Our target is the UPF0434 protein IL1511 from Idiomarina loihiensis: MAIDKTTLAILACPKCKGKLTYYADKDELVCRGERLAYPIDENIPVLIADKARELSSEELEKVPS

Our starting binder is an antibody Fv: VH: QVQLVESGGGVVQPGRSLRLSCAASGFTISDHSMHWVRQAPGKGLEWVAVIFSKHGFTYSVDSVKGRFTISRDNSKNTLFLQMNSLRAEDTAVYYCAKRLRGSGIHFAMDVWGQGTTVTVSS VL: QSVLTQPPSVSAAPGQKVTISCSGSSSDGILIGVSWYQQLPGTAPKLLIYDNDKRPSGIPDRFSGSKSGTSTTLGITGLQTGDEADYYCGTLELLSMTFVFGGGTKLTVL

This is the structural model for those sequences.
């Protein structure tokens, strides 16, 4: 992931404004509260709610907290 | 060598459709996010739409949402803009552009076509 | 909504230096690295500067970029009559996913 820690810390879920966590398995930014994973394309997080995928409870357990 | 060539512009009445093409050479379009940018007569640059490289997601400016569709045909190395329900305010030179490849977060367009002119008049 | 503000025009004599500012209005977004474009009359835009201060290959070093606080600046030294053009800044506001260009600056070399 080319997004540095400082940038990641100030990103927010476009839906709930909650913290985003990097999910390395899929190269995504996850909002745990909304159970949404935002894709990253050429180092750009696509922070658009209708482009996010929903996470199952099982997959959410794999995402670091 | 690296080149983008737009085509398909013309003069049309409001409510009609046009399809713009952008032929790429010297690079593979599916490796890059590709964009359409327009410039109305005497005005500045306005971003119109993107197709992202990895996921193929598309996204467009609100004023064209539901009317314009960006797409690509990777086998022909060609980008398209389907423009439906054209309005007078869509009159512009339309450029296709390639995002500069890089390791960090930035937005820059390093290769531009010559542009194709769309005129919507009644 | 994100807006990039540029002065509408600037002018200077041949051989002098000019700067063009680009200021983003704050609307909760993160503006990523700013790019600069030259558009000569009747031509497509040409990338001059990316990521605030980086020059692509083939751009002479008399074109420079810098960032200070909330403002980004294009500098052009040793002005030539061939530098007369419109200049645009561009960026992506990350939190709103807004791709935006400034309104443009007309440079006149007198």
């Amino acid at each position: 992931m080319a997004i540095d820690k400082t940038t990641l810390a100030i990103l927010a879920c476009p839906k709930c404004k909650g913290k985003l966590t990097y999910y390395a398995d899929k190269d995504e930014l996850v909002c745990r509260g909304e159970r949404l994973a935002y894709p990253i394309d050429e180092n750009i997080p696509v922070l658009i709610a209708d482009k996010a995928r929903e996470l199952s409870s099982e997959e959410l357990e794999k995402v670091p907290s | 060598q690296v080149q983008l060539v737009e085509s398909g512009g013309g003069v049309v009445q409001p409510g009609r459709s046009l399809r713009l093409s952008c032929a790429a050479s010297g690079f593979t379009i599916s490796d890059h996010s590709m964009h359409w940018v327009r410039q109305a007569p005497g005005k500045g640059l306005e971003w119109v739409a993107v197709i992202f490289s990895k996921h193929g997601f598309t996204y467009s400016v609100d004023s064209v949402k539901g009317r314009f569709t960006i797409s690509r045909d990777n086998s022909k190395n060609t980008l398209f803009l389907q423009m439906n329900s054209l309005r007078a305010e869509d009159t512009a030179v339309y450029y296709c552009a390639k995002r500069l490849r890089g390791s960090g977060i930035h937005f820059a367009m390093d290769v531009w076509g010559q542009g194709t002119t769309v005129t919507v008049s009644s | 909504q994100s807006v990039l503000t540029q002065p509408p025009s600037v002018s200077a004599a041949p051989g002098q230096k000019v700067t063009i500012s680009c200021s983003g209005s704050s609307s909760d977004g993160i503006l990523i690295g700013v790019s600069w474009y030259q558009q000569l009359p009747g031509t497509a835009p040409k990338l001059l500067i990316y990521d605030n201060d980086k020059r692509p290959s083939g751009i002479p070093d008399r074109f420079s970029g810098s960032k200070s606080g909330t403002s980004t600046t294009l500098g052009i030294t040793g002005l030539q009559t061939g530098d007369e053009a419109d200049y645009y800044c561009g960026t992506l506001e990350l939190l709103s996913m807004t791709f935006v260009f400034g309104g443009g600056t007309k440079l006149t070399v007198l």

The site centres on target Pro39 through Ile48. Target Asp41, Glu42 and Asn43 form a polar patch facing the heavy-chain loops, followed by a hydrophobic run from Ile44 to Ile48 that meets both chains. Antibody residues are labelled heavy or light and numbered sequentially along each chain. All structures and outcomes here are predictions, with no measured affinities behind them. Each mutant is compared with the baseline, the best design so far.

We begin with heavy p.Ser53Arg + light p.Leu94Trp. The serine, in CDR-H2, hydrogen-bonds to target Asp41 and rests against Glu42, while the leucine, in CDR-L3, only grazes target Leu11, Ile44, Pro45 and Leu47. The mutant ranks about the same, so the baseline stays. Arginine forms a salt bridge with target Asp41, and tryptophan covers target Leu11, Ile44 and Pro45. However, heavy Ser33 and His55 lose hydrogen bonds to the acidic pair, which may cancel those additions.

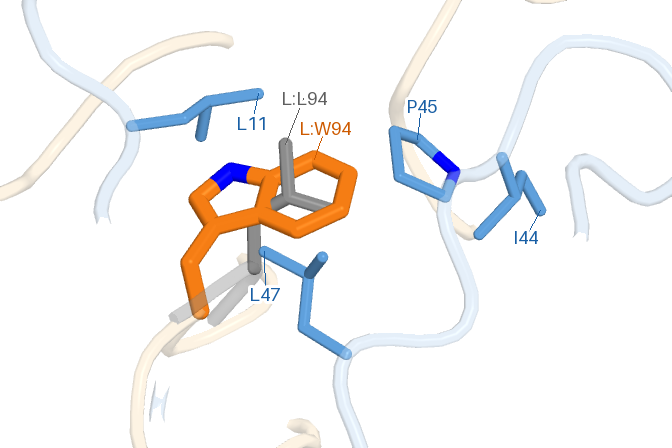
Light p.Leu94Trp is shown with the old side chain gray, the new one orange, and target Leu11, Ile44, Pro45 and Leu47 blue. These views use one predicted model apiece and draw its polar contacts as dashes; the description keeps to bonds found in a majority of the models.

Next is heavy p.Lys54Tyr, at a CDR-H2 residue with a backbone hydrogen bond to target Asp41. The ranking hardly moves, and lysine stays. Tyrosine preserves the bond and leans on the aspartate, but contacts with target Pro39 and Val46 disappear elsewhere, suggesting an even trade.

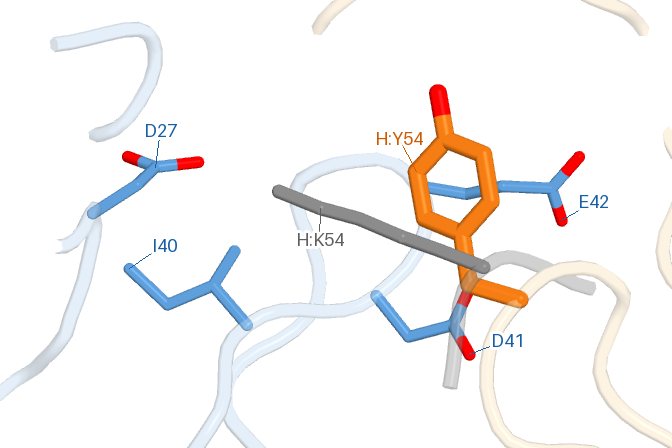
Heavy p.Lys54Tyr appears beside target Asp27, Ile40, Asp41 and Glu42.

Now consider heavy p.His32Arg + p.His55Phe. Heavy His32, in CDR-H1, brushes target Glu42. Heavy His55, in CDR-H2, lies against target Pro39 and Asp41 and hydrogen-bonds to the latter. This is a better predicted binder and becomes the baseline. Phenylalanine keeps the packing and backbone bond but loses the side-chain bond, arginine still only brushes the glutamate, and heavy Lys54 settles against target Asp41. Positive charge near the acids may help, though we cannot separate the two changes.

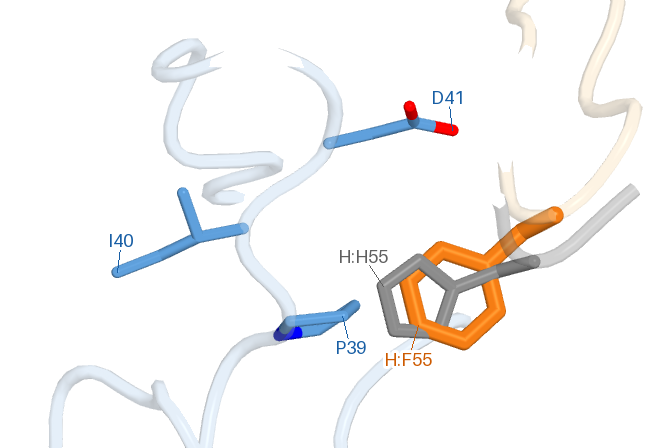
Heavy p.His55Phe is drawn with target Pro39, Ile40 and Asp41.

In CDR-H3, heavy p.Gly102Pro replaces a glycine whose backbone hydrogen-bonds to target Asn43. The result is a slight predicted loss, and glycine stays. Proline presses against target Glu42 and Asn43, but the bond is gone. Its ring restricts the backbone and removes the amide hydrogen, either of which could explain the cost.

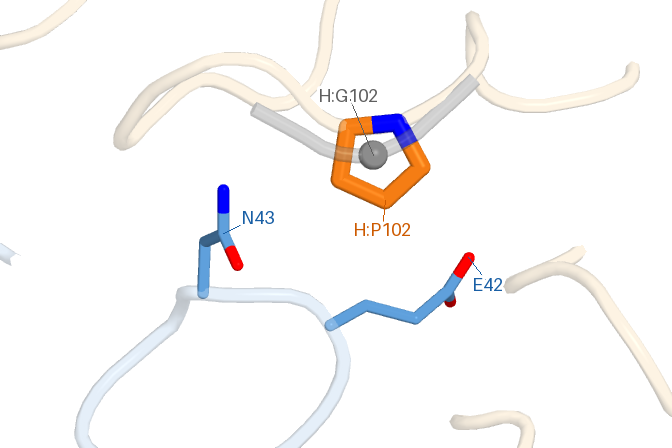
Heavy p.Gly102Pro sits by target Glu42 and Asn43.

Heavy p.Phe55His + p.His106Asn changes the ring lying on target Pro39 and Asp41, along with a CDR-H3 histidine that skims target Ile44. It ranks level with the baseline and is set aside. Heavy His55 regains its side-chain bond to target Asp41, while asparagine remains peripheral. Neighbouring hydrogen bonds come and go, perhaps balancing out.

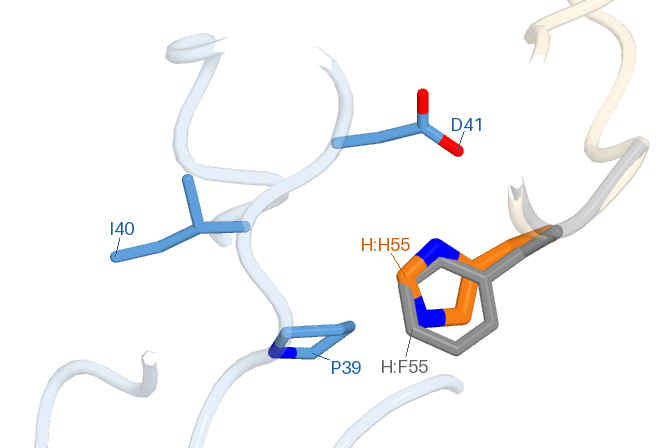
Target Pro39, Ile40 and Asp41 accompany heavy p.Phe55His.

Take heavy p.Phe55His + light p.Leu94Tyr. The phenylalanine again starts on target Pro39 and Asp41, and the leucine in this baseline rests on target Pro45. The mutant ranks better, and both changes carry forward. Histidine recovers its side-chain bond, while tyrosine spreads across target Leu11, Ile44, Pro45 and Leu47. Broader hydrophobic coverage is a plausible reason, but tyrosine is not tested alone, and the earlier pair containing tryptophan here brings no gain.

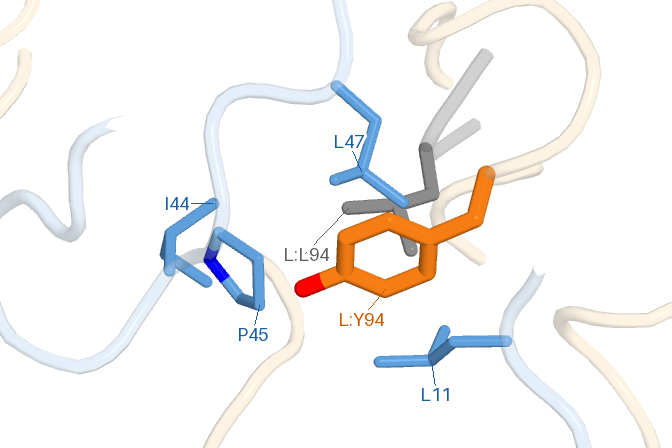
Light p.Leu94Tyr faces target Leu11, Ile44, Pro45 and Leu47.

We turn to heavy p.Phe52Met + light p.Met97Trp. The CDR-H2 phenylalanine contacts target Asp41, Ile44 and Val46, and the CDR-L3 methionine contacts target Val46, Leu47 and Ile48. This pair is inferior by the score and is dropped. Heavy Met52 no longer reaches target Val46. Tryptophan adds target Ile44 and a hydrogen bond to the backbone of target Pro45, yet light Tyr94 and Ile32 each lose packing. The bulky indole may disturb its neighbours, or flexible methionine may fit less well than the ring.

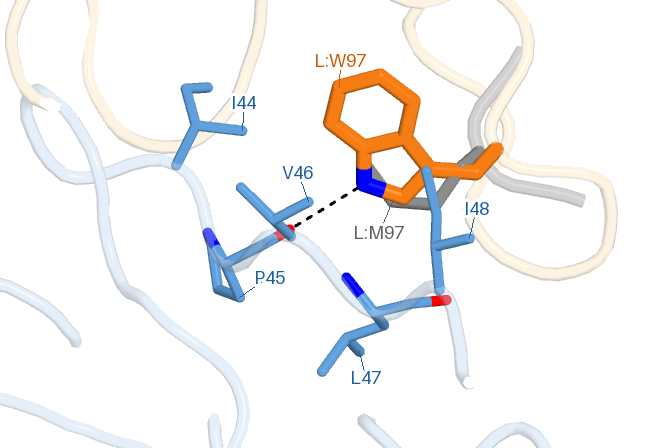
Light p.Met97Trp lies along target Ile44 through Ile48.

Heavy p.His106Asn now comes alone, replacing the histidine that skims target Ile44. It gives a slight predicted gain and joins the baseline. Asparagine makes equally faint contact, and light Tyr94 loses its packing against that isoleucine. The contacts do not explain this improvement.

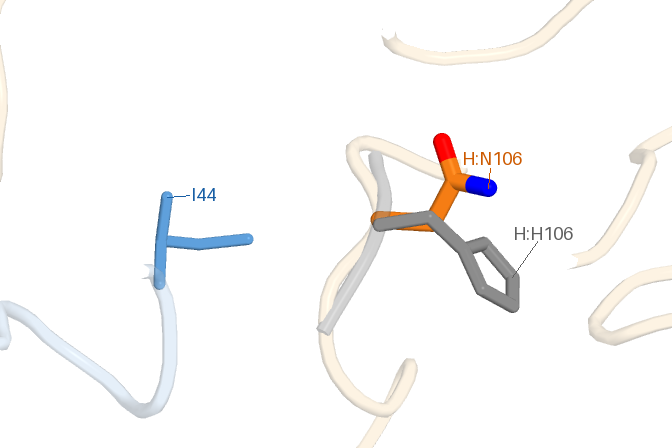
Heavy p.His106Asn is shown near target Ile44.

Heavy p.Ser53Ala removes the hydroxyl from a residue that now holds target Asp41 through a backbone hydrogen bond. Predicted binding is essentially unchanged, and serine stays. Alanine keeps the bond while some packing shifts elsewhere, so the hydroxyl seems dispensable.

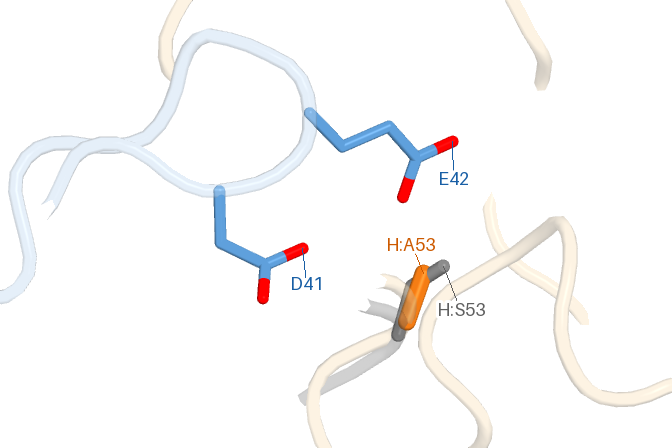
Heavy p.Ser53Ala appears with target Asp41 and Glu42.

What about heavy p.Arg32His? In the current baseline, this arginine forms a salt bridge with target Glu42. The reversion ranks about the same, so arginine remains. Histidine finds no stable contact, and heavy Ser33 and Arg99 also lose interactions with the glutamate, including another salt bridge. These charge pairs may contribute little overall, perhaps because water competes for them.

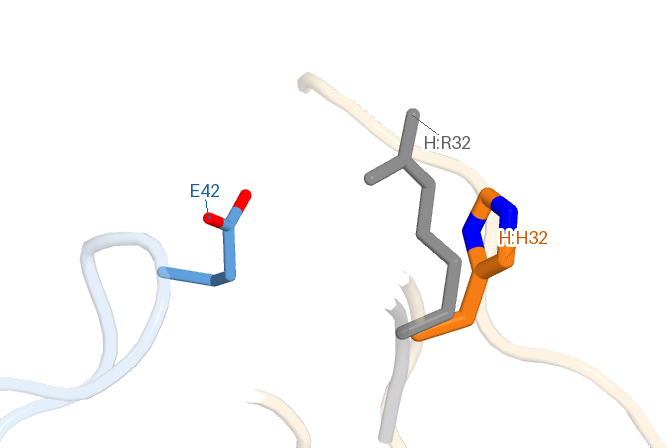
Heavy p.Arg32His is drawn beside target Glu42.

Heavy p.Phe52Leu + light p.Tyr94Leu replaces two rings, the first on target Asp41, Ile44 and Val46, the second on target Leu11, Pro45 and Leu47. There is no clear predicted gain or loss, and the baseline holds. The leucines retain only target Asp41 and Pro45, respectively. Light Leu95 picks up target Leu47, and heavy Ser33 and Ser103 add hydrogen bonds, which may compensate. Neither ring appears indispensable.

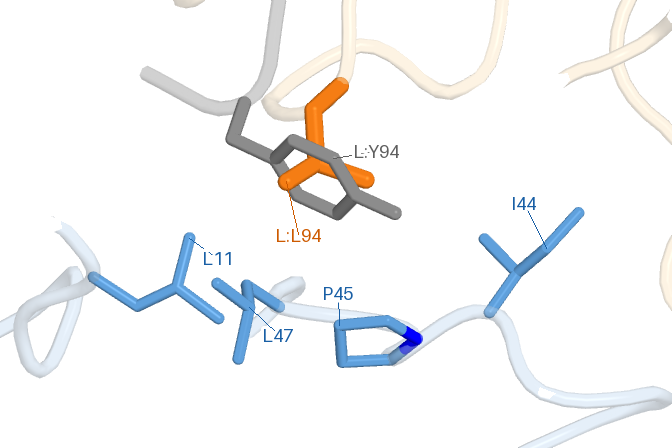
Target Leu11, Ile44, Pro45 and Leu47 are drawn around light p.Tyr94Leu.

In heavy p.Phe107Trp + light p.Ile32Met, the outgoing CDR-H3 phenylalanine touches target Ile44, and the CDR-L1 isoleucine touches Ile10 in a target helix. The mutant is comparable by the score and is not kept. Both replacements hold the same partners, suggesting that these spots accept other hydrophobic shapes.

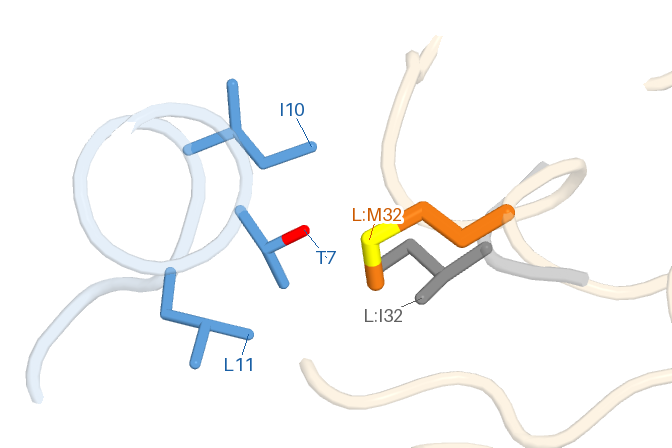
Light p.Ile32Met sits near target Thr7, Ile10 and Leu11.

Then we have heavy p.His55Leu + p.Gly104Gln. The histidine lies on target Pro39 and Asp41, bonding to the latter, and the CDR-H3 glycine grazes target Glu42 through Ile44. This is a slightly poorer predicted binder, so we leave it. Leucine lacks the side-chain bond, glutamine just reaches target Met1, and heavy Phe57 loses target Pro39. Since phenylalanine at heavy 55 also lacks that bond, losing the flat ring is a likelier cause, though the glycine change could contribute.

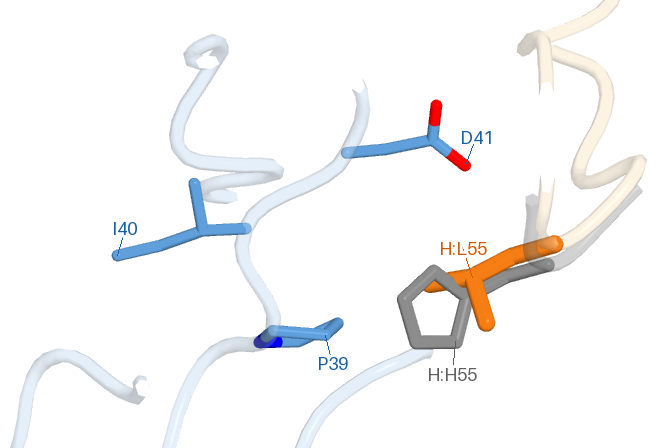
Heavy p.His55Leu faces target Pro39, Ile40 and Asp41.

Heavy p.Lys54Tyr + p.Gly104Ile revisits the lysine bonded through the backbone to target Asp41 and the glycine near target Glu42 through Ile44. It ranks alongside the baseline, and neither change is adopted. The bond survives, and isoleucine merely brushes target Ala2. Both side chains probably matter little to the interface.

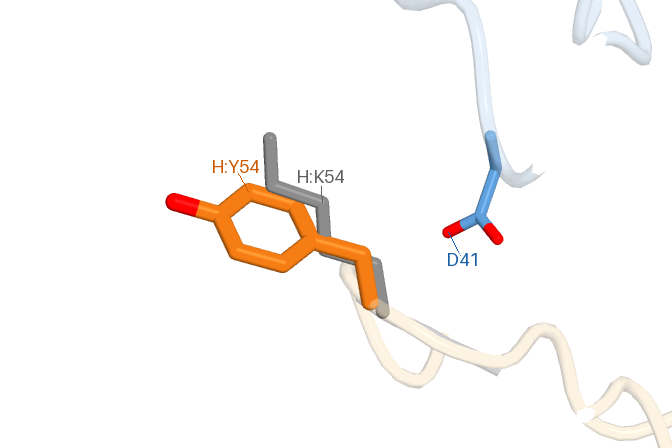
Heavy p.Lys54Tyr is shown with target Asp41.

The best design overall carries heavy p.His32Arg + heavy p.His106Asn + light p.Leu94Tyr. It ranks far better than the start, and its interface is predicted with confidence.

Here is its sequence: VH: QVQLVESGGGVVQPGRSLRLSCAASGFTISDRSMHWVRQAPGKGLEWVAVIFSKHGFTYSVDSVKGRFTISRDNSKNTLFLQMNSLRAEDTAVYYCAKRLRGSGINFAMDVWGQGTTVTVSS VL: QSVLTQPPSVSAAPGQKVTISCSGSSSDGILIGVSWYQQLPGTAPKLLIYDNDKRPSGIPDRFSGSKSGTSTTLGITGLQTGDEADYYCGTLEYLSMTFVFGGGTKLTVL

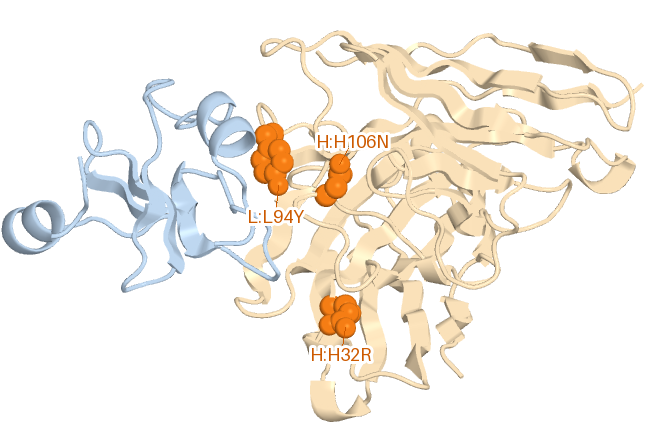
The whole final complex shows the target in pale blue, the binder in pale orange, and side chains that differ from the start as orange spheres.

So what does this target want? At its polar patch, the predictions favor backbone hydrogen bonds from heavy 53 through 55 to target Asp41, with latitude in the side chains at heavy 53 and 54 and apparently a flat ring, histidine or phenylalanine, at heavy 55. Heavy Arg32 and Arg99 pair with target Glu42, although histidine at heavy 32 does about as well. Asparagine is slightly preferred to histidine at heavy 106.

Across the hydrophobic surface, the favored design supplies aromatic and aliphatic side chains: light Tyr94 on target Leu11, Pro45 and Leu47, heavy Phe52 and Phe107 on target Ile44, heavy Tyr59 and light Met97 on target Ile48, and light Ile30 and Ile32 on target Ile10. The predictions discourage pairing heavy Met52 with light Trp97 and, more mildly, proline at heavy 102 or heavy Leu55 together with Gln104. Extra bulk or another salt bridge does not reliably improve predicted binding.